The target is a DUF1493 domain-containing protein from Enterobacterales, possibly a single domain of the full protein. Its site spans helices and loops, with aromatic and aliphatic side chains lying among charged ones, most of them acidic.

Target sequence: MMSTEDGVRALIKKHFWEMADEDSLSTGQYCVLPEDALAFFEEYFAVFNLNYSSFDFRKYFPQEGIFFLPNAMLPDYLKSDKHQPSPLTVQMLIASAKAGCWIDD

The binder is a nanobody (VHH), which starts as: EVQLVESGGGVVQPGGSLRLSCAASGFLFQLYDMSWVRQAPGKGPEWVSSIYGNGSGTMYADSVKGRFTISRDNSKNTLYLQMNSLRPEDTALYYCAKDTYGFGYFDRSSQGTLVTVSS

Predicted complex (target, then binder):
Amino acid sequence: MMSTEDGVRALIKKHFWEMADEDSLSTGQYCVLPEDALAFFEEYFAVFNLNYSSFDFRKYFPQEGIFFLPNAMLPDYLKSDKHQPSPLTVQMLIASAKAGCWIDD
Amino acid sequence: EVQLVESGGGVVQPGGSLRLSCAASGFLFQLYDMSWVRQAPGKGPEWVSSIYGNGSGTMYADSVKGRFTISRDNSKNTLYLQMNSLRPEDTALYYCAKDTYGFGYFDRSSQGTLVTVSS
């Protein structure tokens, strides 16, 4: 039987690579692509049965626009978010899984 | 599998109102921004409106600002479009779309819902 922490680390390795507690999915030299992060969170929230009602994806992965349509078809204000990414660390993923809900301090 | 099912379309006179719904399944609805797109007969697709996954931000094409309101209920996995002051040029097939990063706007195999505005 795998601990919650071991389960989170295994899931990160499944989607990405082995990462340290302070490594971030959203910032730093090992950050991941937003679509890969979305695929990870789909499984992460389901596998650990977390209450993700407070999770704000754009806080960590500010978007450059709406990807459904070519950027040339969108108004300029839809093409970017104005804030910097907040770090989304492995430690946060482990803490949230243990708590049963998304926690971002 | 991602499924998007639109409803609420119909025939209405100019100045009238309709409320469209889009029922979503097969994905964690709250994680994704959603959009309404319409396609008039013989024309290409036109973006209408978008809403952030958490509902905090909304955007509208200039042609519909002040008349249309996009909203979502994440507890029901449902996207809405309230359309007021409808005009003949709003006649189109309306469909919802999931915002997907990467190379494809993956499909959604929805049929859309037809809105016809005529006197």
């Amino acid at each position: 039987m795998m601990s919650t922490e071991d389960g989170v680390r295994a899931l990160i390795k499944k989607h990405f690579w082995e990462m340290a507690d302070e490594d971030s999915l959203s910032t730093g030299q090992y950050c991941v692509l937003p679509e890969d992060a979305l695929a990870f969170f789909e499984e992460y929230f389901a596998v650990f049965n977390l209450n993700y009602s407070s999770f704000d994806f754009r806080k960590y992965f500010p978007q450059e626009g709406i990807f459904f349509l070519p950027n040339a078809m969108l108004p300029d204000y839809l093409k970017s978010d104005k804030h910097q990414p907040s770090p989304l660390t492995v430690q946060m993923l482990i803490a949230s899984a243990k708590a049963g809900c998304w926690i971002d301090d | 599998e991602v499924q998007l099912v639109e409803s609420g379309g119909g025939v209405v006179q100019p100045g009238g109102s309709l409320r469209l719904s889009c029922a979503a399944s097969g994905f964690l609805f709250q994680l994704y921004d959603m959009s309404w797109v319409r396609q008039a007969p013989g024309k290409g697709p036109e973006w209408v409106s978008s809403i952030y996954g958490n509902g905090s931000g909304t955007m509208y094409a200039d042609s519909v600002k002040g008349r249309f309101t996009i909203s979502r209920d994440n507890s029901k996995n449902t996207l809405y479009l309230q359309m007021n002051s409808l005009r003949p040029e709003d006649t189109a097939l309306y469909y919802c779309a999931k915002d997907t990063y990467g190379f494809g706007y993956f499909d959604r195999s929805s049929q859309g819902t037809l809105v016809t505005v005529s006197s």

Residues are numbered sequentially along each chain, not by an antibody scheme. Every structure and every shift in binding described here is computed, not measured.

At the start, binder Leu28, Leu31 and Tyr32 lie against the target helix bearing Leu38, Phe41, Glu42 and Phe45, while binder Gln30 hydrogen-bonds to the loop that follows it. Binder Asp33 forms a salt bridge with target Arg58, and the framework residues Trp47 and Met59 meet the target around Pro75, Tyr77 and Leu78. Each round alters the current lead, the best design so far, and is judged against it.

Should L28Y and Y32F be made together, recognition of the target is predicted to deteriorate. Binder Leu28 rests against target Glu42 and Phe45, and binder Tyr32 touches Leu38 and hydrogen-bonds to Glu42. The variant cannot be placed reliably on the target. Extra bulk at 28 or the missing hydroxyl at 32 could be responsible, and this round cannot separate them. Neither is kept.

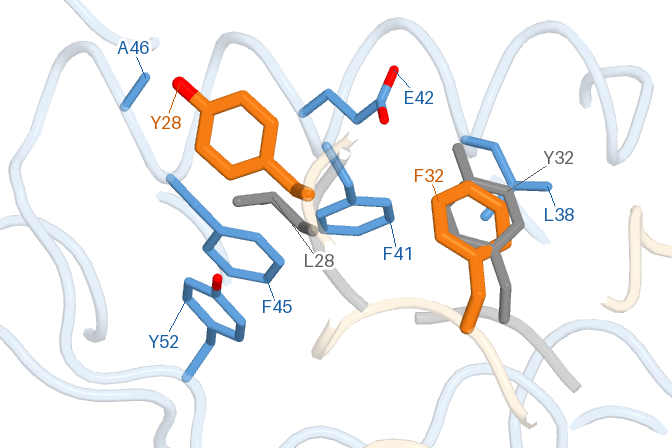
L28Y and Y32F near target Leu38, Glu42 and Phe45, with old side chains in gray, new ones in orange and target residues in blue. The close-ups each come from a single predicted structure, whose polar contacts are dashed; some don't hold up in repeat predictions, and the text doesn't count them.

On this prediction, L31I would make binding weaker. Binder Leu31 sits among target Phe41, Glu42, Phe45 and Phe55, and the variant has no dependable pose. Isoleucine is equally large and similarly hydrophobic but branches nearer the backbone, which suggests that this aromatic patch is sensitive to shape. Leu31 stays.

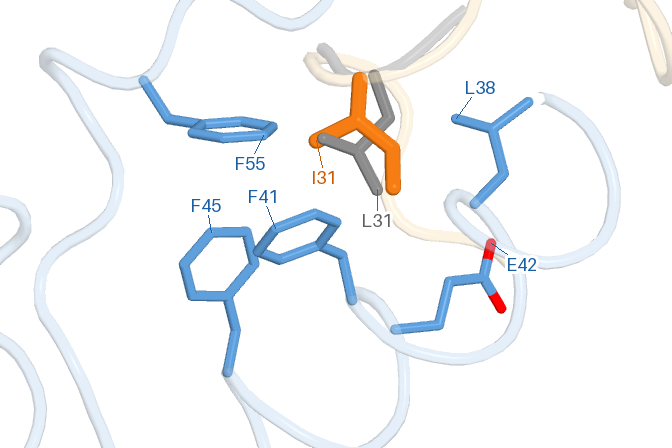
L31I beside target Phe41, Phe45 and Phe55.

L31S with Y105M, applied to the current lead, is expected to yield a looser binder. Serine withdraws the hydrocarbon that binder Leu31 offers the target's phenylalanines, whereas binder Tyr105 only grazes target Phe68. The loss at 31 is the likelier cause, but the changes come together and the variant's placement is uncertain. Both are dropped.

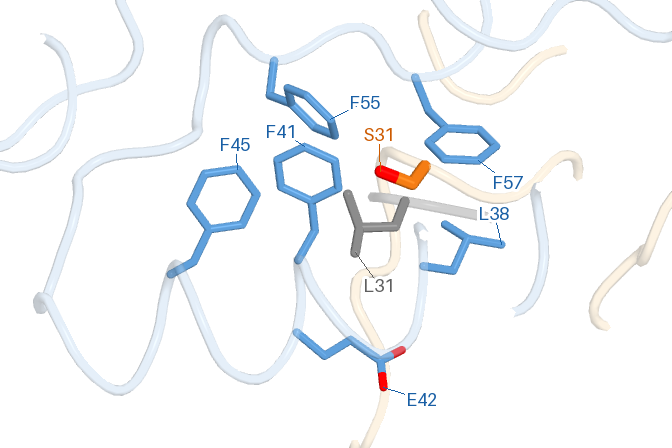
L31S with target Phe41, Phe45, Phe55 and Phe57.

N54V appears inconsequential for predicted binding. Binder Asn54 just brushes target Asp56. Valine lies against it more fully, and binder Tyr101 gains contact with target Arg58. A nonpolar group has little to offer a carboxylate, which may be why the added contact brings no clear return. The starting design remains the current lead.

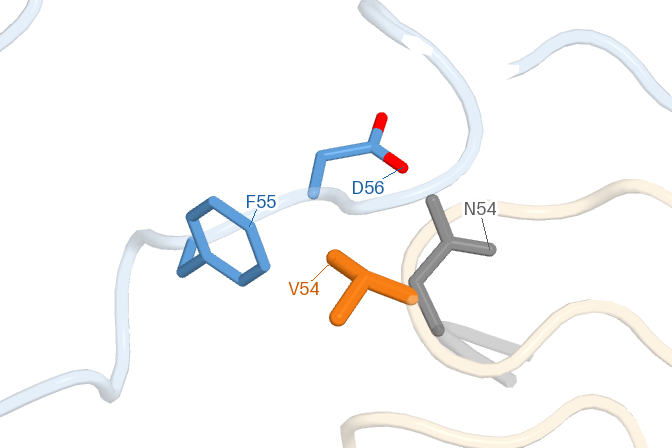
N54V next to target Phe55 and Asp56.

Following L28I, the nanobody is predicted to bind more strongly. Binder Ile28 keeps leucine's backbone hydrogen bond to target Glu42 and its contacts with Glu42 and Phe45, and also reaches target Tyr52. Elsewhere, binder Asn54 gains a hydrogen bond to target Asp56, while binder Gln30 loses its packing against target Ser53. Fuller coverage of the aromatic surface plausibly explains the gain, and L28I is carried forward.

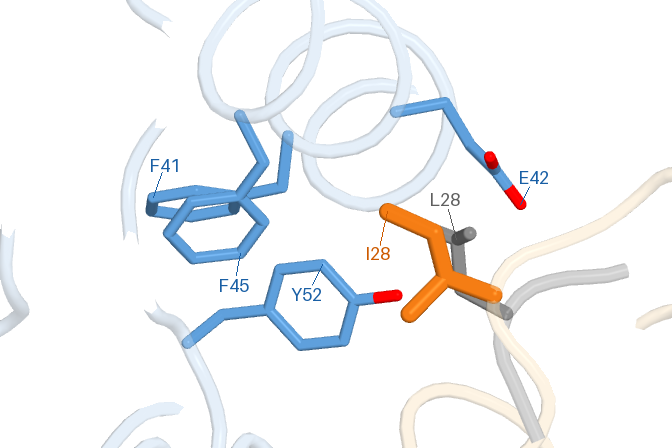
L28I with target Glu42, Phe45 and Tyr52.

Should G57K be made, modelled recognition of the target will improve. Binder Gly57 has no lasting contact, whereas lysine forms a salt bridge with target Asp81. The pose also shifts: binder Gln30, Leu31 and Trp47 gain packing against target Ser53, Phe45 and Asp76 respectively, while binder Met59 leaves Leu78 and Tyr101 leaves Gln63. The new charge pair is the simplest explanation, though the rearrangement may contribute. Lys57 joins the current lead.

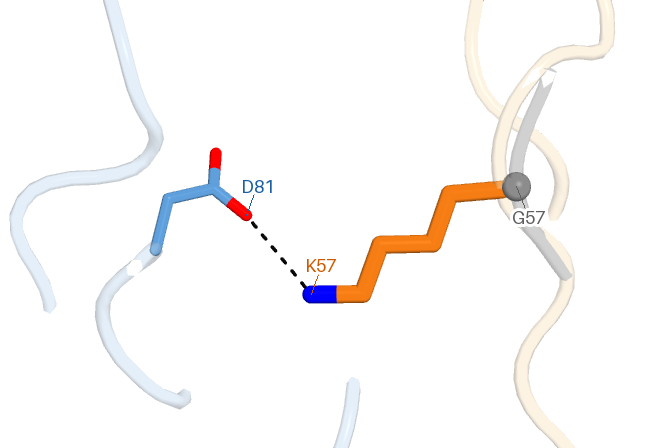
G57K and target Asp81, with the old binder laid onto the new pose.

On this prediction, I28Y with F106I would make binding much weaker. Binder Ile28 covers target Glu42, Phe45 and Tyr52, and binder Phe106 leans on target Tyr77. No trustworthy pose emerges for the variant. Tyrosine at 28 again accompanies a loss and may be too bulky, but removing the ring at 106 could matter as much. Neither change is retained.

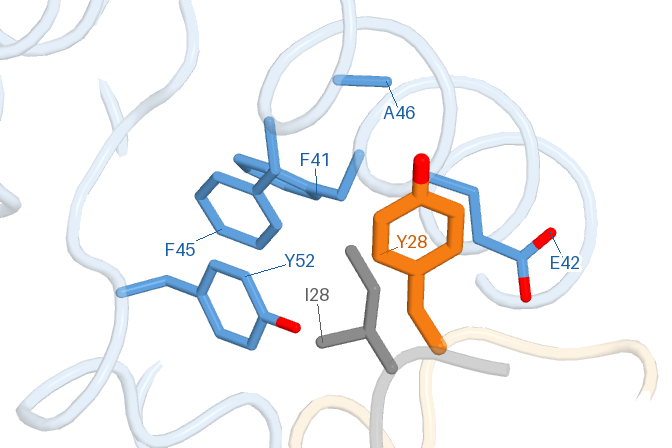
I28Y near target Glu42, Phe45, Ala46 and Tyr52.

L31F, applied to the current lead, yields a far looser binder in the computation. The contacts of binder Leu31 with target Phe41, Phe45 and Phe55 give way to an unresolved pose. Although aromatic rings often pack well together, this result and L31I suggest a space that fits leucine and accepts neither a larger group nor different branching. Leucine is kept.

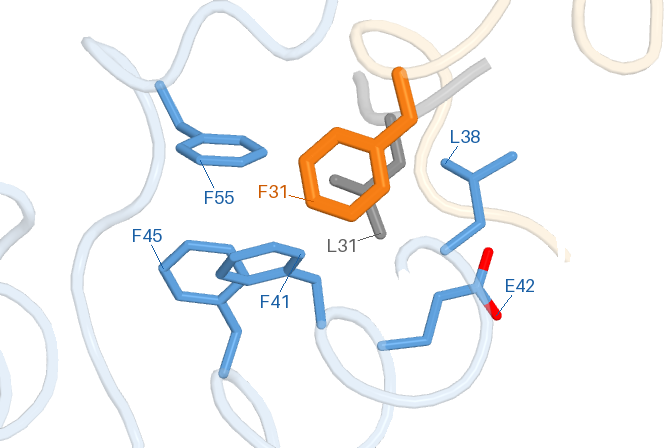
L31F among target Phe41, Phe45 and Phe55.

D33W appears severely detrimental to predicted binding. Binder Asp33 pairs with target Arg58, and the variant cannot be positioned with confidence. Tryptophan both removes the negative charge and adds a large ring system, and either could account for the loss. Asp33 stays.

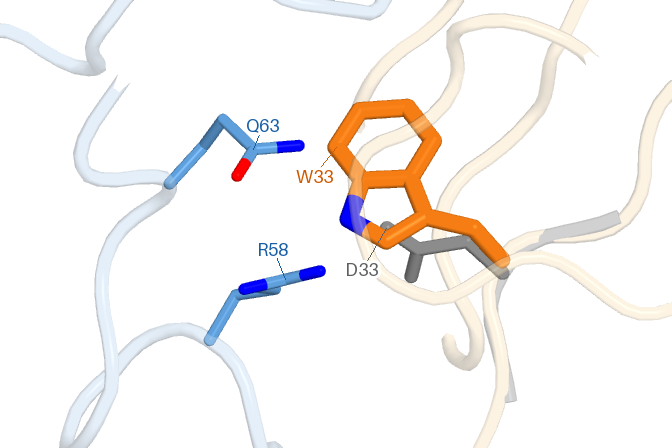
D33W with target Arg58 and Gln63, the variant laid onto the earlier design's pose.

Following Q30W, the nanobody is expected to bind far more weakly. Binder Gln30 hydrogen-bonds to the backbone of target Tyr52, Ser53 and Phe55. Its amide can both donate and accept hydrogen bonds, which suits an exposed loop backbone, and an indole probably cannot take over that role. The variant gives no reliable pose and is set aside.

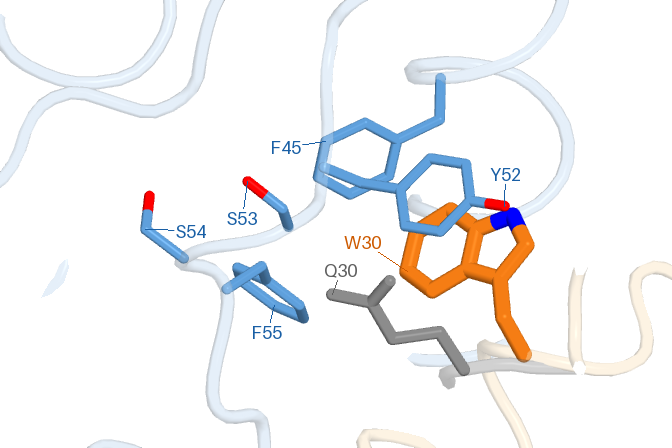
Q30W beside target Phe45 and the loop from Tyr52 to Phe55.

Should N54S be made, recognition of the target is predicted to improve. Binder Ser54 touches and hydrogen-bonds to target Asp56, just as asparagine does in the current lead, while binder Tyr101 trades target Leu38 for Glu35. These contacts do not clearly explain the gain. N54S is carried forward with L28I and G57K.

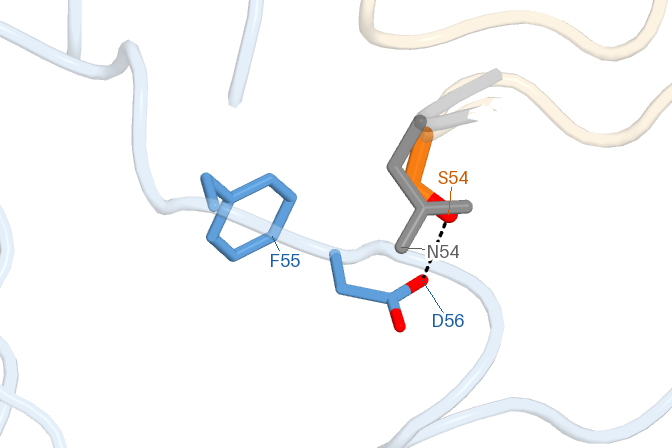
N54S next to target Phe55 and Asp56.

On this prediction, S56E would leave binding about the same. Binder Ser56 makes only glancing contact with target Asp56. Glutamate brings a like charge close to it, and binder Ser54 loses its hydrogen bond to the same aspartate. Both effects look unfavorable, so the contacts leave the neutral result unexplained. The change is not adopted.

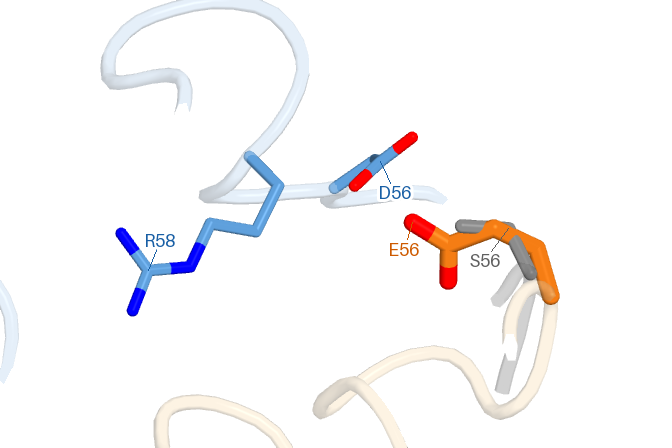
S56E near target Asp56 and Arg58.

F103I, applied to the current lead, is predicted to yield a looser binder. Binder Phe103 only skims target Leu78, and isoleucine holds no steady contact. So small a difference hardly explains the loss, though the ring may help shape the binder's CDR3 loop. Phe103 remains.

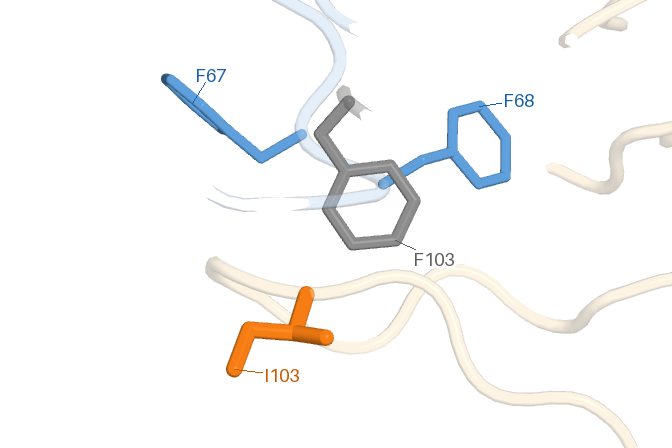
F103I with target Phe67 and Phe68, the old binder laid onto the new pose.

S54K together with Y101V appears beneficial to modelled binding. Binder Lys54 gives up serine's hydrogen bond to target Asp56 for one to the backbone of target Ser53, and lies along target Ser54, Phe55 and Asp56. At binder position 101, tyrosine's contact with target Glu35 is replaced by valine's with Pro34. Lysine's reach may suit the loop, and valine may suit the nonpolar proline ring, but neither is tested alone. Both enter the current lead.

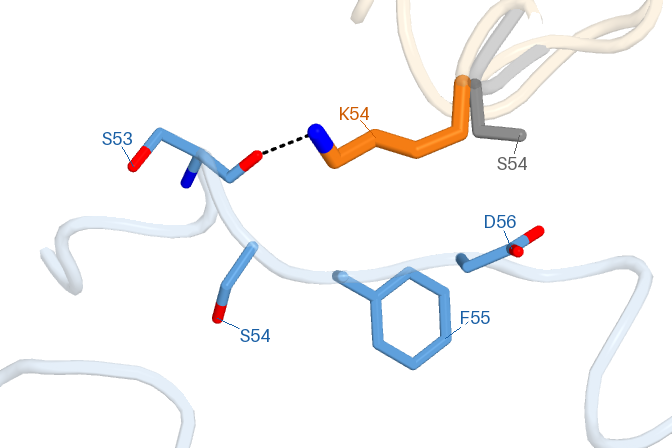
Binder change S54K beside target Ser53, Ser54, Phe55 and Asp56.

Following G102M, the nanobody is predicted to bind about as strongly as before. Binder Gly102 scarcely reaches target Leu78, and methionine makes only marginal contact with Tyr77 and Leu78. The added side chain seems to bury too little surface to matter, and the current lead is unchanged.

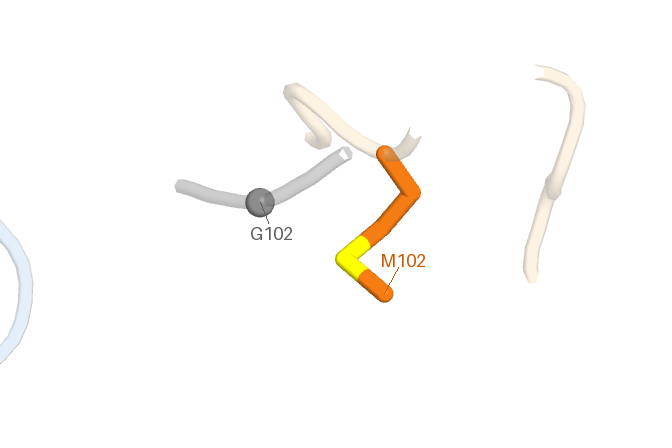
G102M, with no target residue close enough to be drawn.

Should Q30W be made on this later lead, predicted recognition of the target will deteriorate sharply. This time the new contacts can be seen: binder Trp30 lies against target Phe45, Tyr52 and Phe55, but glutamine's hydrogen bonds to the loop backbone are gone. Binder Leu31 also loses target Phe45 and picks up Leu38. Aromatic contact apparently cannot repay the lost bonds and the disturbed neighbor, so Gln30 stays.

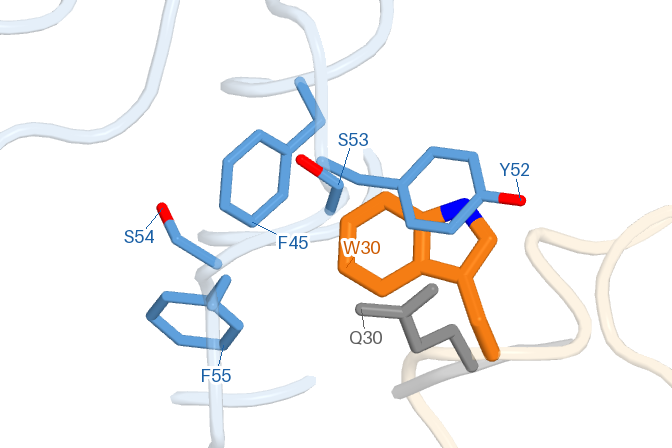
Q30W with target Phe45, Tyr52, Ser53 and Phe55.

On this prediction, V101F would make binding little different. Binder Val101 touches target Pro34, whereas phenylalanine meets Glu35, as the earlier tyrosine does. The position seems tolerant, which hints that Lys54 matters more in the paired change without proving it. Valine is retained.

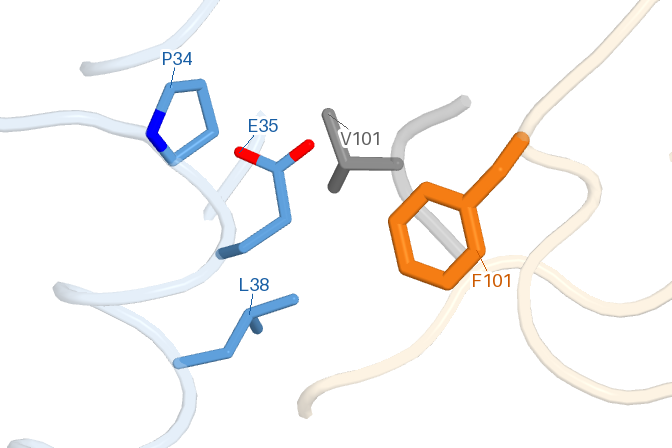
V101F near target Pro34, Glu35 and Leu38.

The best design overall carries L28I, N54K, G57K and Y101V relative to the start. It is predicted to bind far better than the starting nanobody, and its interface is modelled with confidence.

Final sequence: EVQLVESGGGVVQPGGSLRLSCAASGFIFQLYDMSWVRQAPGKGPEWVSSIYGKGSKTMYADSVKGRFTISRDNSKNTLYLQMNSLRPEDTALYYCAKDTVGFGYFDRSSQGTLVTVSS

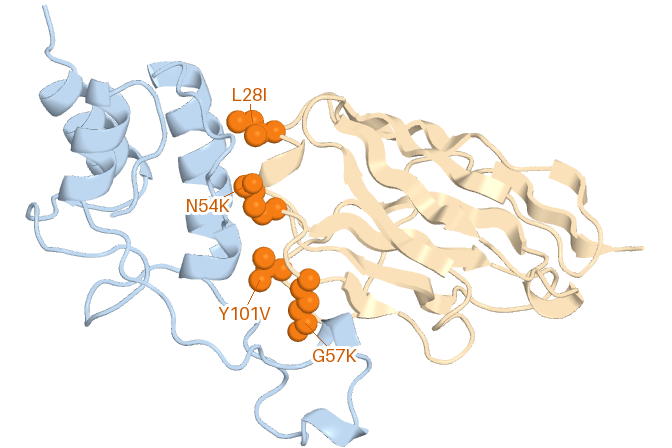
The whole final complex, with the target in pale blue, the binder in pale orange and the side chains that differ from the start as orange spheres.

Against this target, the predictions favor closely fitted aliphatic side chains on the aromatic patch formed by target Phe41, Phe45, Tyr52 and Phe55: isoleucine at binder position 28 and leucine at 31. The preference between these isomers is opposite at the two positions, so hydrophobicity alone is a poor guide. Between them, the predictions favor binder Gln30, whose amide bonds to the target's loop backbone. Binder Tyr32 adds a hydrogen bond to target Glu42, though its worth is never isolated.

Around that patch, the predictions favor complementary charges, with binder Asp33 facing target Arg58 and binder Lys57 facing target Asp81. In the final model, binder Lys54 follows the target loop from Ser53 to Asp56, binder Phe103, preferred over isoleucine, meets target Ile66, and binder Phe106 rests on target Tyr77. Some supporting contacts remain untested: binder Trp47 and Met59 also lie against Tyr77, binder Tyr52 hydrogen-bonds to target Asp81, and binder Lys65 pairs with target Asp76.

Binder positions 56, 101 and 102 accept the single changes tried with little predicted effect. The predictions argue against tryptophan at 30 or 33, isoleucine or phenylalanine at 31, and isoleucine at 103. With less certainty, since they occur only in paired changes, they also disfavor tyrosine at 28, serine at 31, phenylalanine at 32, methionine at 105 and isoleucine at 106. Although the site is rich in aromatic rings, no round that adds a ring to the binder improves predicted binding.